# Nanobody variants against a barnacle C-type lectin

The target is C-type lectin domain family 4 member M-like, from Amphibalanus amphitrite: MDAGTSTDICACPAGFSRCAGRCLMKLPQDQLNFTEAQEACGSLGAHLAVPRSTAENQCALSMAVGVDTWLGVSDRAVEGVYAAEDGGDPILLSSPFWGTGEPSDATGEFDCVQIWSNAWDDTLCSFNISSICQIRNCLTPECV

The starting nanobody, numbered sequentially along the chain like the target: EVQLVESGGGLVQAGGSLRLSCVASGITLSLYFQAWYRQPPGNERDWVATIYYDEPYYADSVKGRFTVSRDNAKNTLYLQMNSLEPEDTATYYCWDKEHKIWGQGTLVTVSS

Structure prediction before any mutation:
Amino acid sequence: MDAGTSTDICACPAGFSRCAGRCLMKLPQDQLNFTEAQEACGSLGAHLAVPRSTAENQCALSMAVGVDTWLGVSDRAVEGVYAAEDGGDPILLSSPFWGTGEPSDATGEFDCVQIWSNAWDDTLCSFNISSICQIRNCLTPECV
Amino acid sequence: EVQLVESGGGLVQAGGSLRLSCVASGITLSLYFQAWYRQPPGNERDWVATIYYDEPYYADSVKGRFTVSRDNAKNTLYLQMNSLEPEDTATYYCWDKEHKIWGQGTLVTVSS
Repeated sequence: MDAGTSTDICACPAGFSRCAGRCLMKLPQDQLNFTEAQEACGSLGAHLAVPRSTAENQCALSMAVGVDTWLGVSDRAVEGVYAAEDGGDPILLSSPFWGTGEPSDATGEFDCVQIWSNAWDDTLCSFNISSICQIRNCLTPECV
Repeated sequence: EVQLVESGGGLVQAGGSLRLSCVASGITLSLYFQAWYRQPPGNERDWVATIYYDEPYYADSVKGRFTVSRDNAKNTLYLQMNSLEPEDTATYYCWDKEHKIWGQGTLVTVSS
């Protein structure tokens, strides 16, 4: 009998909040460059947030609350190809989540993506800003 | 009427110093993001330095020699350039990321 019972609601780990089927956490450390932010999320079994829907994007925007905040999107590996830390498809330049006129990579130094002014923005990976972590997919689909 | 105007360029011998200014009009320089870029003759425009809020950031080629700063009371961005080398010869541009506007540039020539 117990083998057929659903094990859970989507219970997020301590410190993470459920939003749009994802477990998200704004890191308490708020002055990390992109690599440090990746490492901090990684130490929690997470990656930097990668919104893939309007609902997921609203979750991230609401958590940022006007504070410049890293997303798990960068073109550091291949210029112009915005790879995502969730292991999914690259983010398209046509994505509606980009802010007006973004990405604005005038000379190729803006390789990392942040939330700025309530939209996605490419910027210097060396900036020290806030971060949102997203739990990698769990064994159960409740967090989708 | 919204513009950034660079000044302070000129001819200088290697090892010398120059201070570039970028005066904004029609906007107030925000605390967000201003940058200096340069375009060497016959080459593409390269990033030089950024001031992000009050934190400066530099390209490796200029670290320790150049200092970026902003004077909010004068609505002016500065680039202090010391220990100039012939490789620093370029037209220098300022840029405001929020408004996505470029200055017209000021030429710096460093002679050996």

All structures and effects on binding described here are computed predictions, not measurements.

## Variant 1

Problem: In the binder's CDR1, Phe33 rests against the target's Phe110 and Phe127. What does the swap Phe33→Asn do?

Solution: Predicted affinity falls sharply, and the complex can no longer be placed reliably. A small polar amide probably cannot replace a hydrophobic side chain beside these aromatic rings. The starting design remains the current lead.

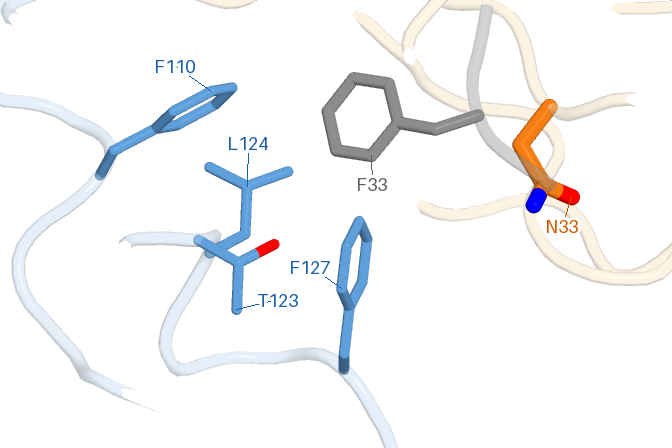
Phe33→Asn near the target's Phe110, Thr123, Leu124 and Phe127, with the old side chain gray, the new one orange and target residues blue. Each close-up shows one of several predicted models, with close polar atoms joined by dashes; the text goes by what most predictions agree on, which may be fewer bonds.

## Variant 2

Problem: The binder's Gln34, also in CDR1, has no consistent contact with the target. Does Gln34→Thr matter?

Solution: Computed binding is essentially unchanged. Threonine makes no lasting contact either, which likely explains the indifference. The swap is not kept.

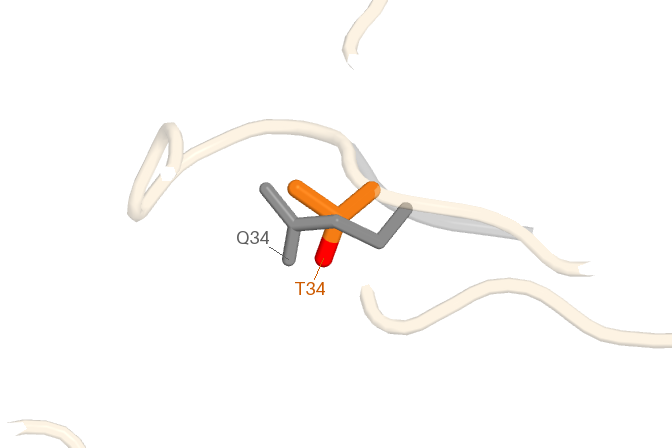
Gln34→Thr, with no target residue near enough to draw.

## Variant 3

Problem: The binder's Tyr32 (CDR1) hydrogen-bonds to the target's Gln114 and lies against Trp116, while Tyr53 (CDR2) only grazes the target's Asp68. How do Tyr32→Phe and Tyr53→Asn fare together?

Solution: The pair is expected to hurt and is dropped. No dependable binding arrangement emerges. Phenylalanine lacks the hydroxyl that could bond to Gln114, a plausible cause, though the swap at 53 may contribute.

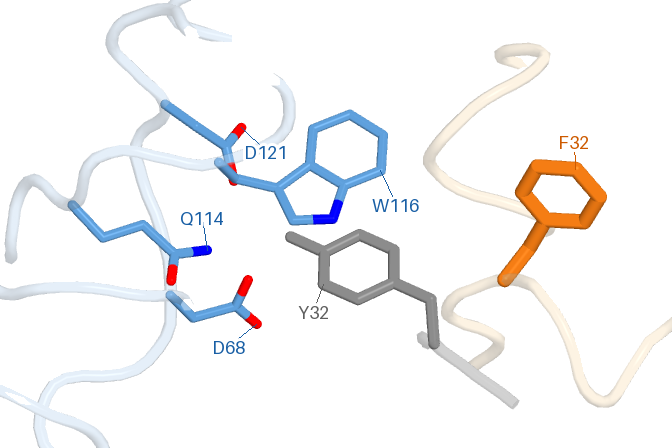
Tyr32→Phe, laid onto the earlier design's pose, with the target's Asp68, Gln114, Trp116 and Asp121.

## Variant 4

Problem: In the binder's CDR2, Tyr53 brushes the target's Asp68, and Tyr57 covers the target's Ser126 and Phe127. What follows from Tyr53→Val with Tyr57→Lys?

Solution: Computed binding goes down steeply, and the binder's position becomes uncertain. A flexible, charged lysine may cover Phe127 less well than a ring does, but the two effects cannot be separated. Neither swap is kept.

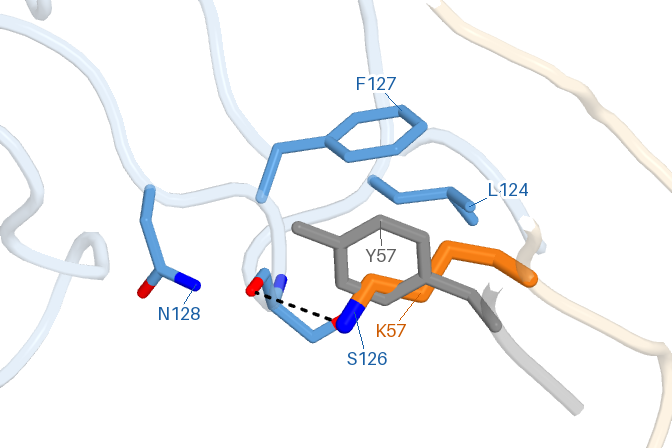
Tyr57→Lys beside the target's Leu124, Ser126, Phe127 and Asn128.

## Variant 5

Problem: This variant combines Leu31→Ile, Phe33→Ile and Gln34→Thr in CDR1 with Tyr57→His in CDR2. The binder's Leu31 and Gln34 have no stable contacts; Phe33 meets the target's Phe110 and Phe127, and Tyr57 its Ser126 and Phe127. What is the net effect?

Solution: Predicted affinity rises, and all four swaps enter the current lead. Ile33 preserves the packing against both phenylalanines, and His57 stays on Phe127 while adding a hydrogen bond to Ser126. Ile31 and Thr34 make no regular contact. Elsewhere, the binder's Lys97 gains a salt bridge to the target's Asp122 and its Lys100 reaches Ser104, while its Thr50 leaves Phe127. The added polar bonds may explain the gain, but no single swap can be credited.

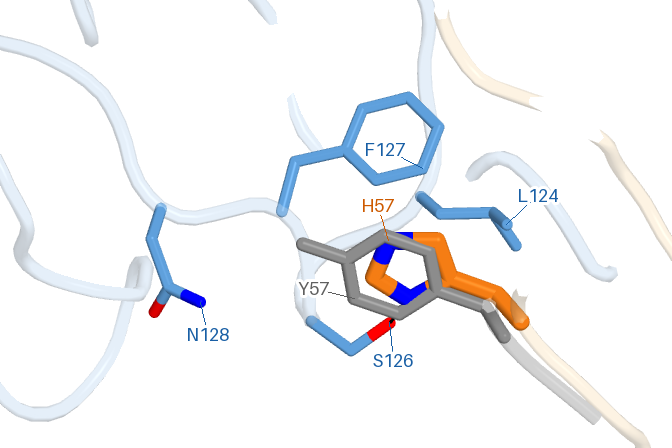
Tyr57→His with the target's Leu124, Ser126, Phe127 and Asn128.

## Variant 6

Problem: Neither Glu55 nor Pro56, in the binder's CDR2, holds a contact with the target. What happens with Glu55→Gln and Pro56→Leu?

Solution: Computed binding goes up substantially, making this the current lead. Gln55 sits against the target's Asn128 and hydrogen-bonds to its backbone, and the binder's Thr50 returns to Phe127. Unlike glutamate, glutamine can donate a hydrogen bond and brings no negative charge to an acidic target. Leu56 finds no partner, but removing proline may let the loop adjust, so either swap could matter.

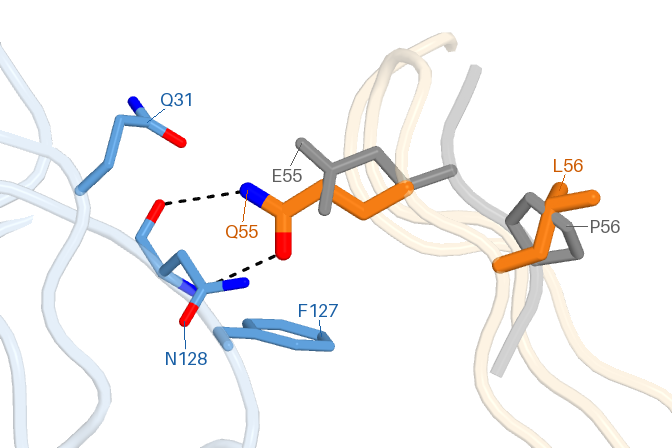
Glu55→Gln and Pro56→Leu near the target's Gln31, Phe127 and Asn128.

## Variant 7

Problem: The binder's His57 now touches the target's Leu124, Ser126 and Phe127, hydrogen-bonding to Ser126. Its Lys100 (CDR3) forms a salt bridge with the target's Glu102 and touches Gly101 and Ser104. What do His57→Leu and Lys100→Tyr do?

Solution: They are expected to hurt badly and are discarded. The prediction settles on no clear complex. Leucine's side chain cannot hydrogen-bond and tyrosine has no positive charge, so either lost interaction could be responsible.

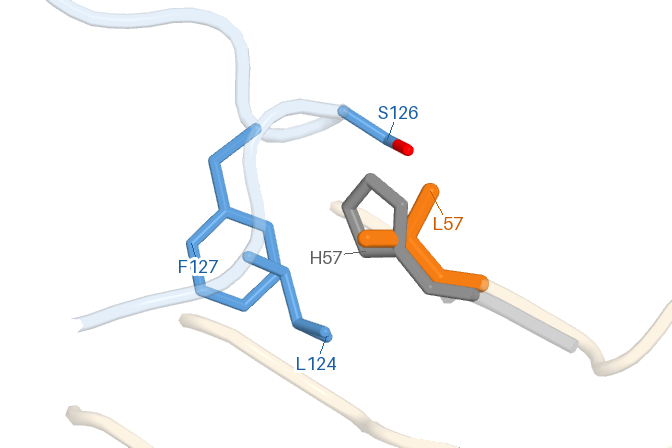
His57→Leu against the target's Leu124, Ser126 and Phe127.

## Variant 8

Problem: Consider Tyr32→Pro, Ile33→Leu, Tyr52→Phe and Tyr53→Gly. In the current lead, Tyr32 hydrogen-bonds to the target's Gln114 and Asp121 and rests on Trp116, while Ile33 meets Phe110 and Phe127. Tyr52 (CDR2) bonds to the target's Asp68 and lies against Phe127 and Ile129, and Tyr53 bonds to Trp116. How does the variant compare?

Solution: Predicted affinity falls a long way, with no trustworthy docking, so the current lead stands. The tyrosine hydroxyls all disappear, and proline and glycine may reshape their loops. Which change matters most is unresolved.

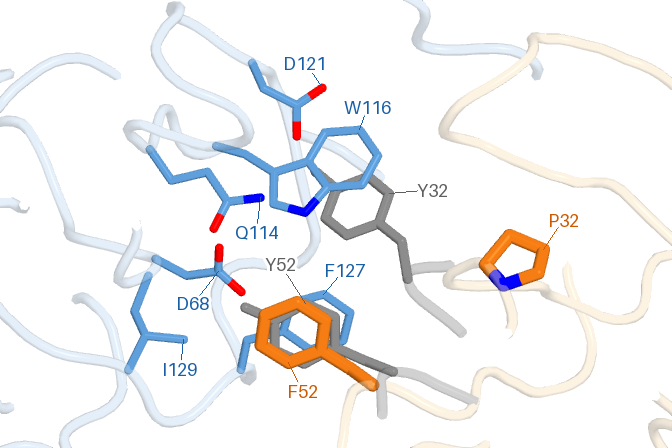
Tyr52→Phe and Tyr32→Pro with the target's Asp68, Gln114, Trp116, Asp121, Phe127 and Ile129.

## Variant 9

Problem: The binder's Tyr32 bonds to the target's Gln114 and Asp121 beside Trp116, and His57 bonds to Ser126 beside Leu124 and Phe127. What is expected of Tyr32→Phe plus His57→Arg?

Solution: Computed binding goes down, and the pair is not adopted. Arg57 retains histidine's partners and adds a bond to the Ser126 backbone, but Phe32 keeps only Trp116. The binder's Gln55 gains Phe127, while Ile33 loses both phenylalanines and Tyr53 its bond to Trp116. As in variant 3, the missing hydroxyl at 32 is a suspect, though it is not tested alone.

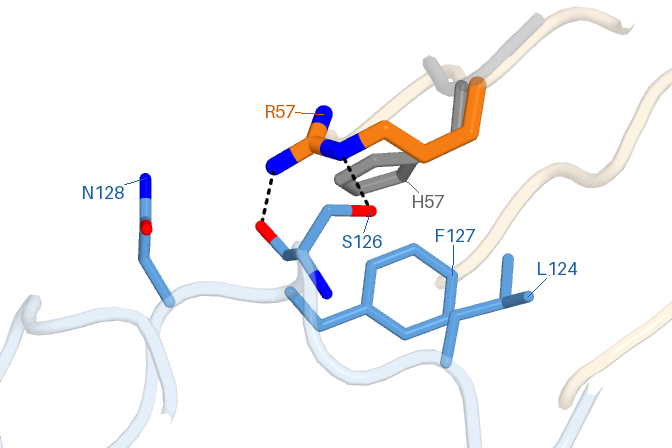
His57→Arg near the target's Leu124, Ser126, Phe127 and Asn128.

## Variant 10

Problem: The binder's Tyr52 hydrogen-bonds to the target's Asp68 and nestles against Phe127 and Ile129. What does Tyr52→Trp do on its own?

Solution: This swap is expected to hurt severely and is left behind. No convincing bound structure results. The larger indole probably fits poorly and cannot put a hydrogen-bond donor where tyrosine's hydroxyl meets Asp68.

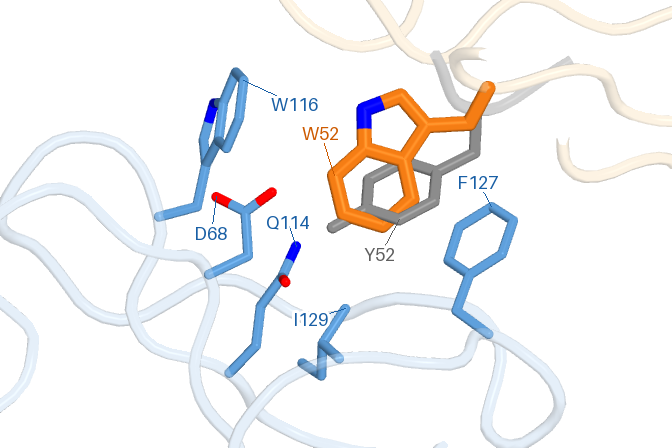
Tyr52→Trp among the target's Asp68, Gln114, Trp116, Phe127 and Ile129.

## Variant 11

Problem: In CDR1, Tyr32 engages the target's Gln114, Trp116 and Asp121, and Ile33 its Phe110 and Phe127. How do Tyr32→Trp and Ile33→Met fare?

Solution: There is a large fall in predicted affinity, so neither is retained. Met33 still reaches both phenylalanines, but Trp32 touches only Trp116, without tyrosine's hydrogen bonds. The binder's Thr50, Tyr53 and Lys97 also lose contact with the target's Leu124, Trp116 and Phe110, respectively. These losses suggest that the binder sits differently.

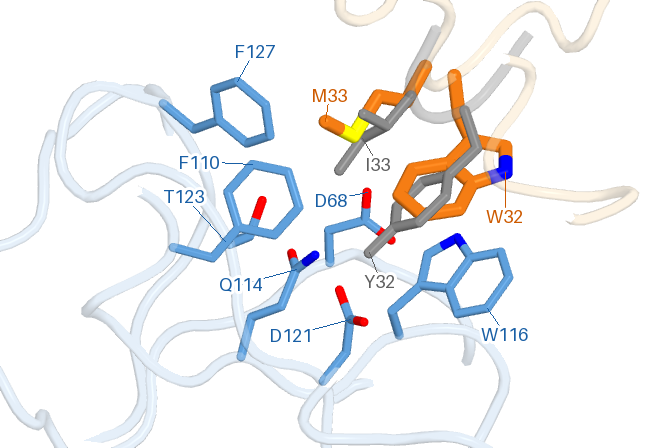
Tyr32→Trp and Ile33→Met with the target's Phe110, Gln114, Trp116, Asp121 and Phe127.

## Variant 12

Problem: Starting again from the current lead, where Tyr32 bonds to the target's Gln114 and Asp121 and leans on Trp116, what does Tyr32→Trp do alone?

Solution: Computed binding goes down heavily, and Tyr32 stays. Trp32 holds no consistent contact. The binder's Gln55 gains a bond to the target's Gln31 and Lys97 reaches Trp116, but Ile33 loses Phe110, Thr50 loses Leu124 and Tyr53 loses Trp116. This swap alone could account for variant 11, likely because the site needs a ring of tyrosine's size with a hydroxyl at its tip.

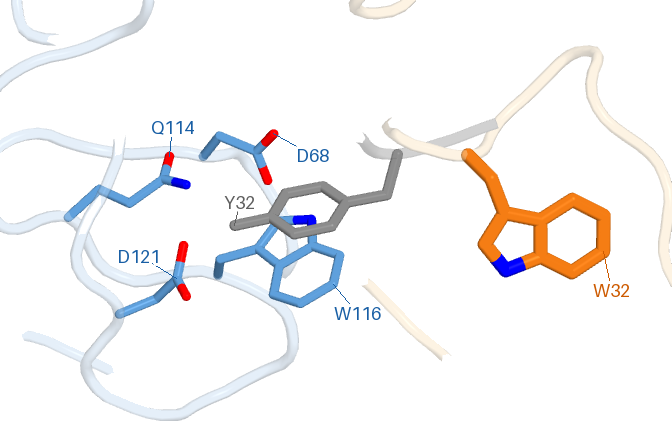
Tyr32→Trp near the target's Asp68, Gln114, Trp116 and Asp121.

## Variant 13

Problem: The binder's Ile33 and Trp95 (CDR3) both press against the target's Phe110, and Ile33 also meets Phe127. What comes of Ile33→Asp with Trp95→Ile?

Solution: Predicted affinity falls drastically, the binding geometry is unclear, and the pair is set aside. Burying a carboxylate against aromatic rings is probably costly, echoing asparagine in variant 1. The smaller side chain at 95 may also leave Phe110 poorly covered.

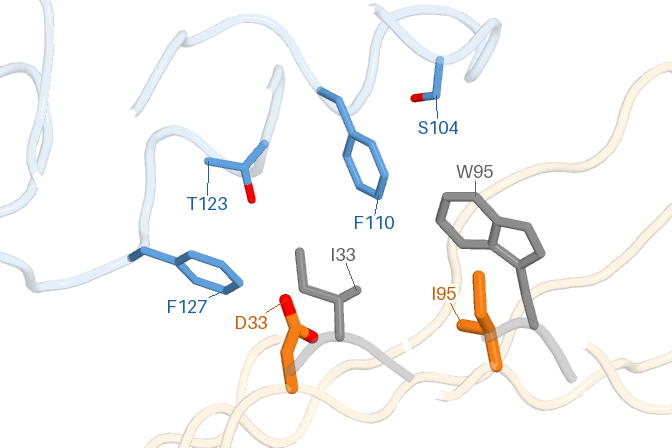
Ile33→Asp and Trp95→Ile beside the target's Ser104, Phe110, Thr123 and Phe127.

## Variant 14

Problem: The binder's Lys97 (CDR3) forms salt bridges with the target's Glu102, Asp121 and Asp122, hydrogen-bonds to Ser104 and the Asp122 backbone, and touches Phe110. Tyr52 engages the target's Asp68, Phe127 and Ile129. What do Tyr52→Met and Lys97→Asn do?

Solution: Together they are expected to hurt greatly, and the current lead is unchanged. The binder finds no well-defined position. Short, neutral asparagine is presumably a poor match for the acidic cluster, and methionine lacks tyrosine's ring and hydroxyl. Either could be decisive.

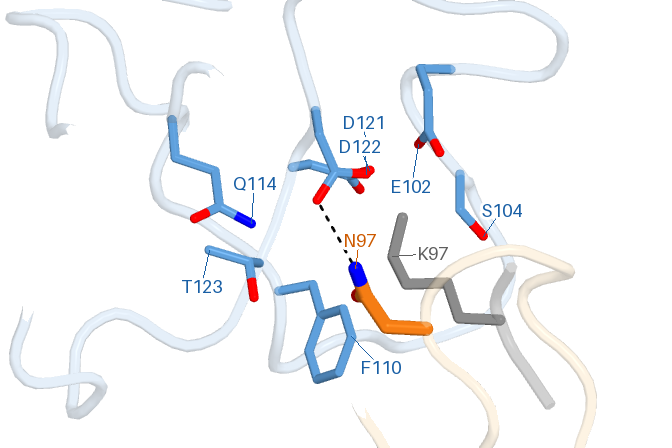
Lys97→Asn with the target's Glu102, Ser104, Phe110, Asp121 and Asp122.

## Variant 15

Problem: Glu98, in the binder's CDR3, lies against the target's Trp116. What is the effect of Glu98→Lys?

Solution: The swap is expected to help and joins the current lead. Lys98 still rests on Trp116. Elsewhere, the binder's Ile33 gains the target's Thr123, framework Arg45 reaches Thr107, and Tyr52 adds a hydrogen bond to Gln114. Lys98 forms no salt bridge, so its contacts alone do not explain the gain. A positive charge may simply suit an aromatic ring and an acidic neighborhood better than a negative one.

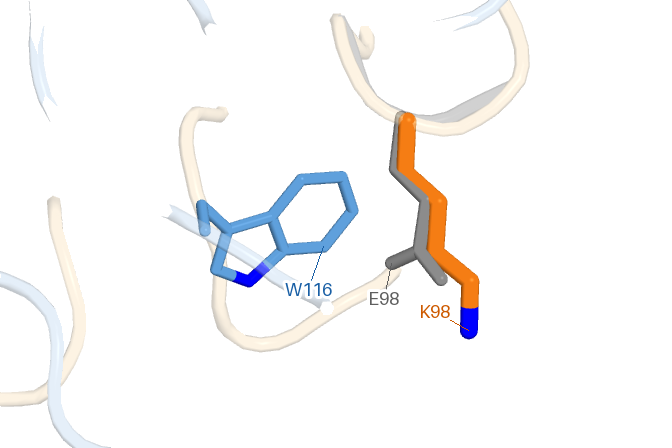
Glu98→Lys beside the target's Trp116.

## Variant 16

Problem: The binder's Tyr52 now bonds to the target's Asp68 and Gln114 while touching Phe127 and Ile129, and Lys98 rests on Trp116. How do Tyr52→Phe and Lys98→Pro compare?

Solution: Computed binding goes down markedly, and both are passed over. Phe52 touches Asp68, Phe127 and Ile129 but makes no hydrogen bonds, and Pro98 stays on Trp116. Packing is also lost between the binder's Tyr32, Ile33 and Lys97 and the target's Asp121, Thr123 and Asp122, respectively. The missing hydroxyl, the lost charge and proline's rigidity are all possible causes.

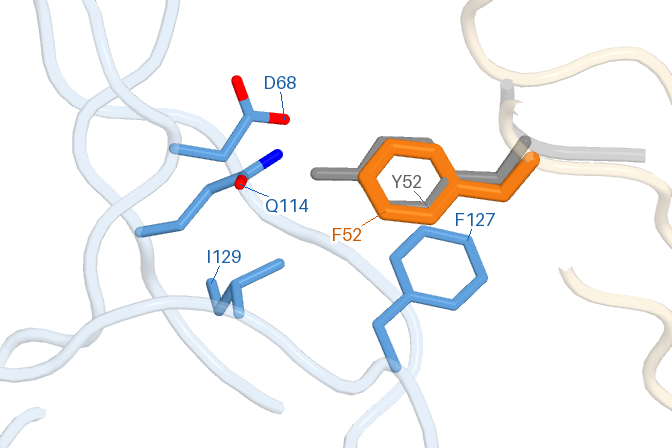
Tyr52→Phe with the target's Asp68, Gln114, Phe127 and Ile129.

## Variant 17

Problem: The binder's Lys97 pairs with the target's Glu102, Asp121 and Asp122 and bonds to Ser104. Its Lys100 pairs with Glu102, touches Gly101 and bonds to the backbone of the target's Thr100. What happens with Lys97→Arg and Lys100→His?

Solution: Predicted affinity falls far below that of the current lead, which keeps both lysines. Arg97 preserves the salt bridges but not the Ser104 bond, and His100 only skims Glu102. The binder's Tyr32 loses Trp116 and its bonds to Gln114 and Asp121. Bulkier arginine may displace Tyr32, or shorter, mostly neutral histidine may loosen CDR3.

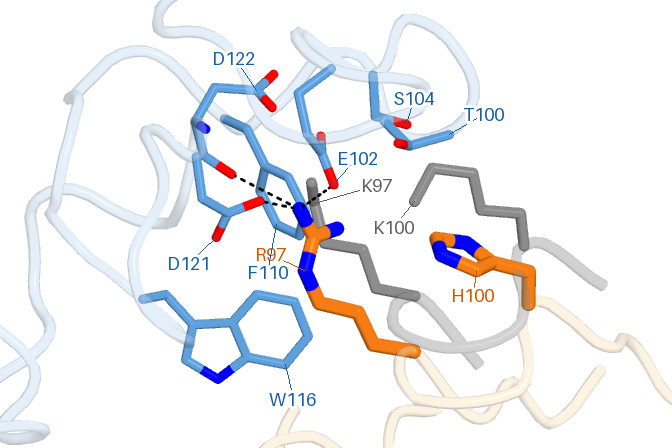
Lys97→Arg and Lys100→His near the target's Thr100, Glu102, Ser104, Asp121 and Asp122.

## Variant 18

Problem: This variant carries Tyr32→Trp, Tyr52→Asn, Gln55→Arg and His57→Tyr. In the current lead, these positions hydrogen-bond to the target's Gln114 and Asp121, Asp68 and Gln114, the Asn128 backbone, and Ser126, respectively. What is the result?

Solution: The combination is expected to hurt a great deal and is not carried forward. Its placement on the target is unreliable. Trp32 is already costly alone, and Asn52 removes a ring from beside Phe127 and Ile129, so little can be inferred about Arg55 or Tyr57.

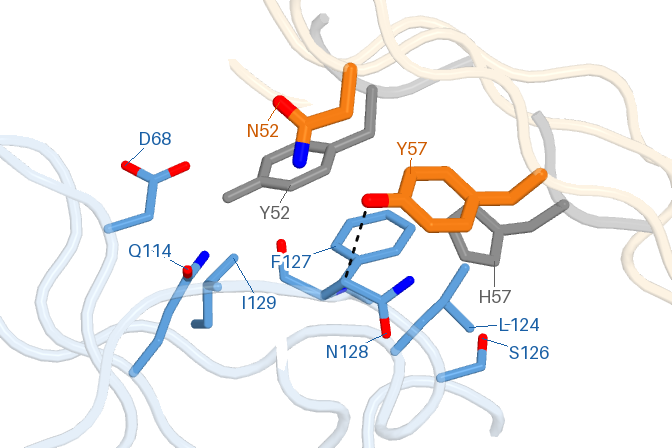
His57→Tyr and Tyr52→Asn with the target's Asp68, Gln114, Ser126, Phe127 and Ile129.

## What the predictions favor

The best design overall is variant 15, with a confidently modelled interface and predicted affinity far above the start. It carries Leu31→Ile, Phe33→Ile, Gln34→Thr, Glu55→Gln, Pro56→Leu, Tyr57→His and Glu98→Lys.

Its sequence is: EVQLVESGGGLVQAGGSLRLSCVASGITLSIYITAWYRQPPGNERDWVATIYYDQLHYADSVKGRFTVSRDNAKNTLYLQMNSLEPEDTATYYCWDKKHKIWGQGTLVTVSS

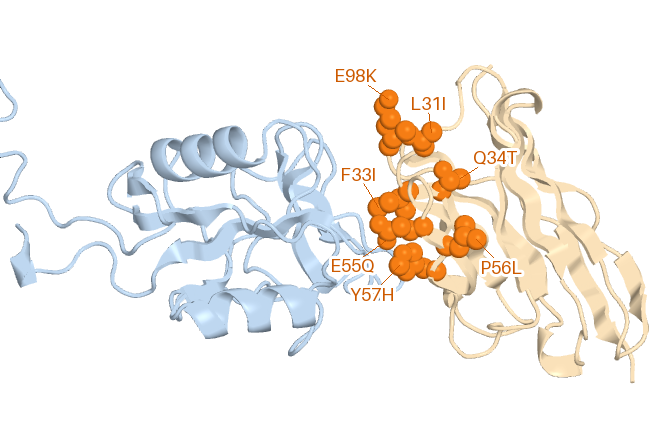
The whole final complex, with the target pale blue, the binder pale orange and side chains that differ from the start as orange spheres.

The predictions favor tyrosine at binder positions 32 and 52, apparently for both ring and hydroxyl. The rings cover the target's Trp116, Phe127 and Ile129, while the hydroxyls reach Asp68, Gln114 and Asp121. Binder position 33 suits a hydrophobic side chain such as isoleucine, which shares the target's Phe110 and Phe127 patch with Thr50.

In CDR3, the predictions favor lysines: 97 in the target's Glu102, Asp121 and Asp122 cluster, 100 beside Glu102, and 98 on Trp116. In CDR2, they favor side chains that both pack and hydrogen-bond, with Gln55 at the target's Asn128 and His57 at Ser126. Of these positions, only 98 shows its gain in isolation.

The clearest things to avoid are tryptophan at 32 or 52, asparagine at 33 and glutamate at 98. Combined swaps also caution against removing either tyrosine hydroxyl, placing an acid at 33, or replacing Lys97 and Lys100, even with residues as similar as arginine and histidine.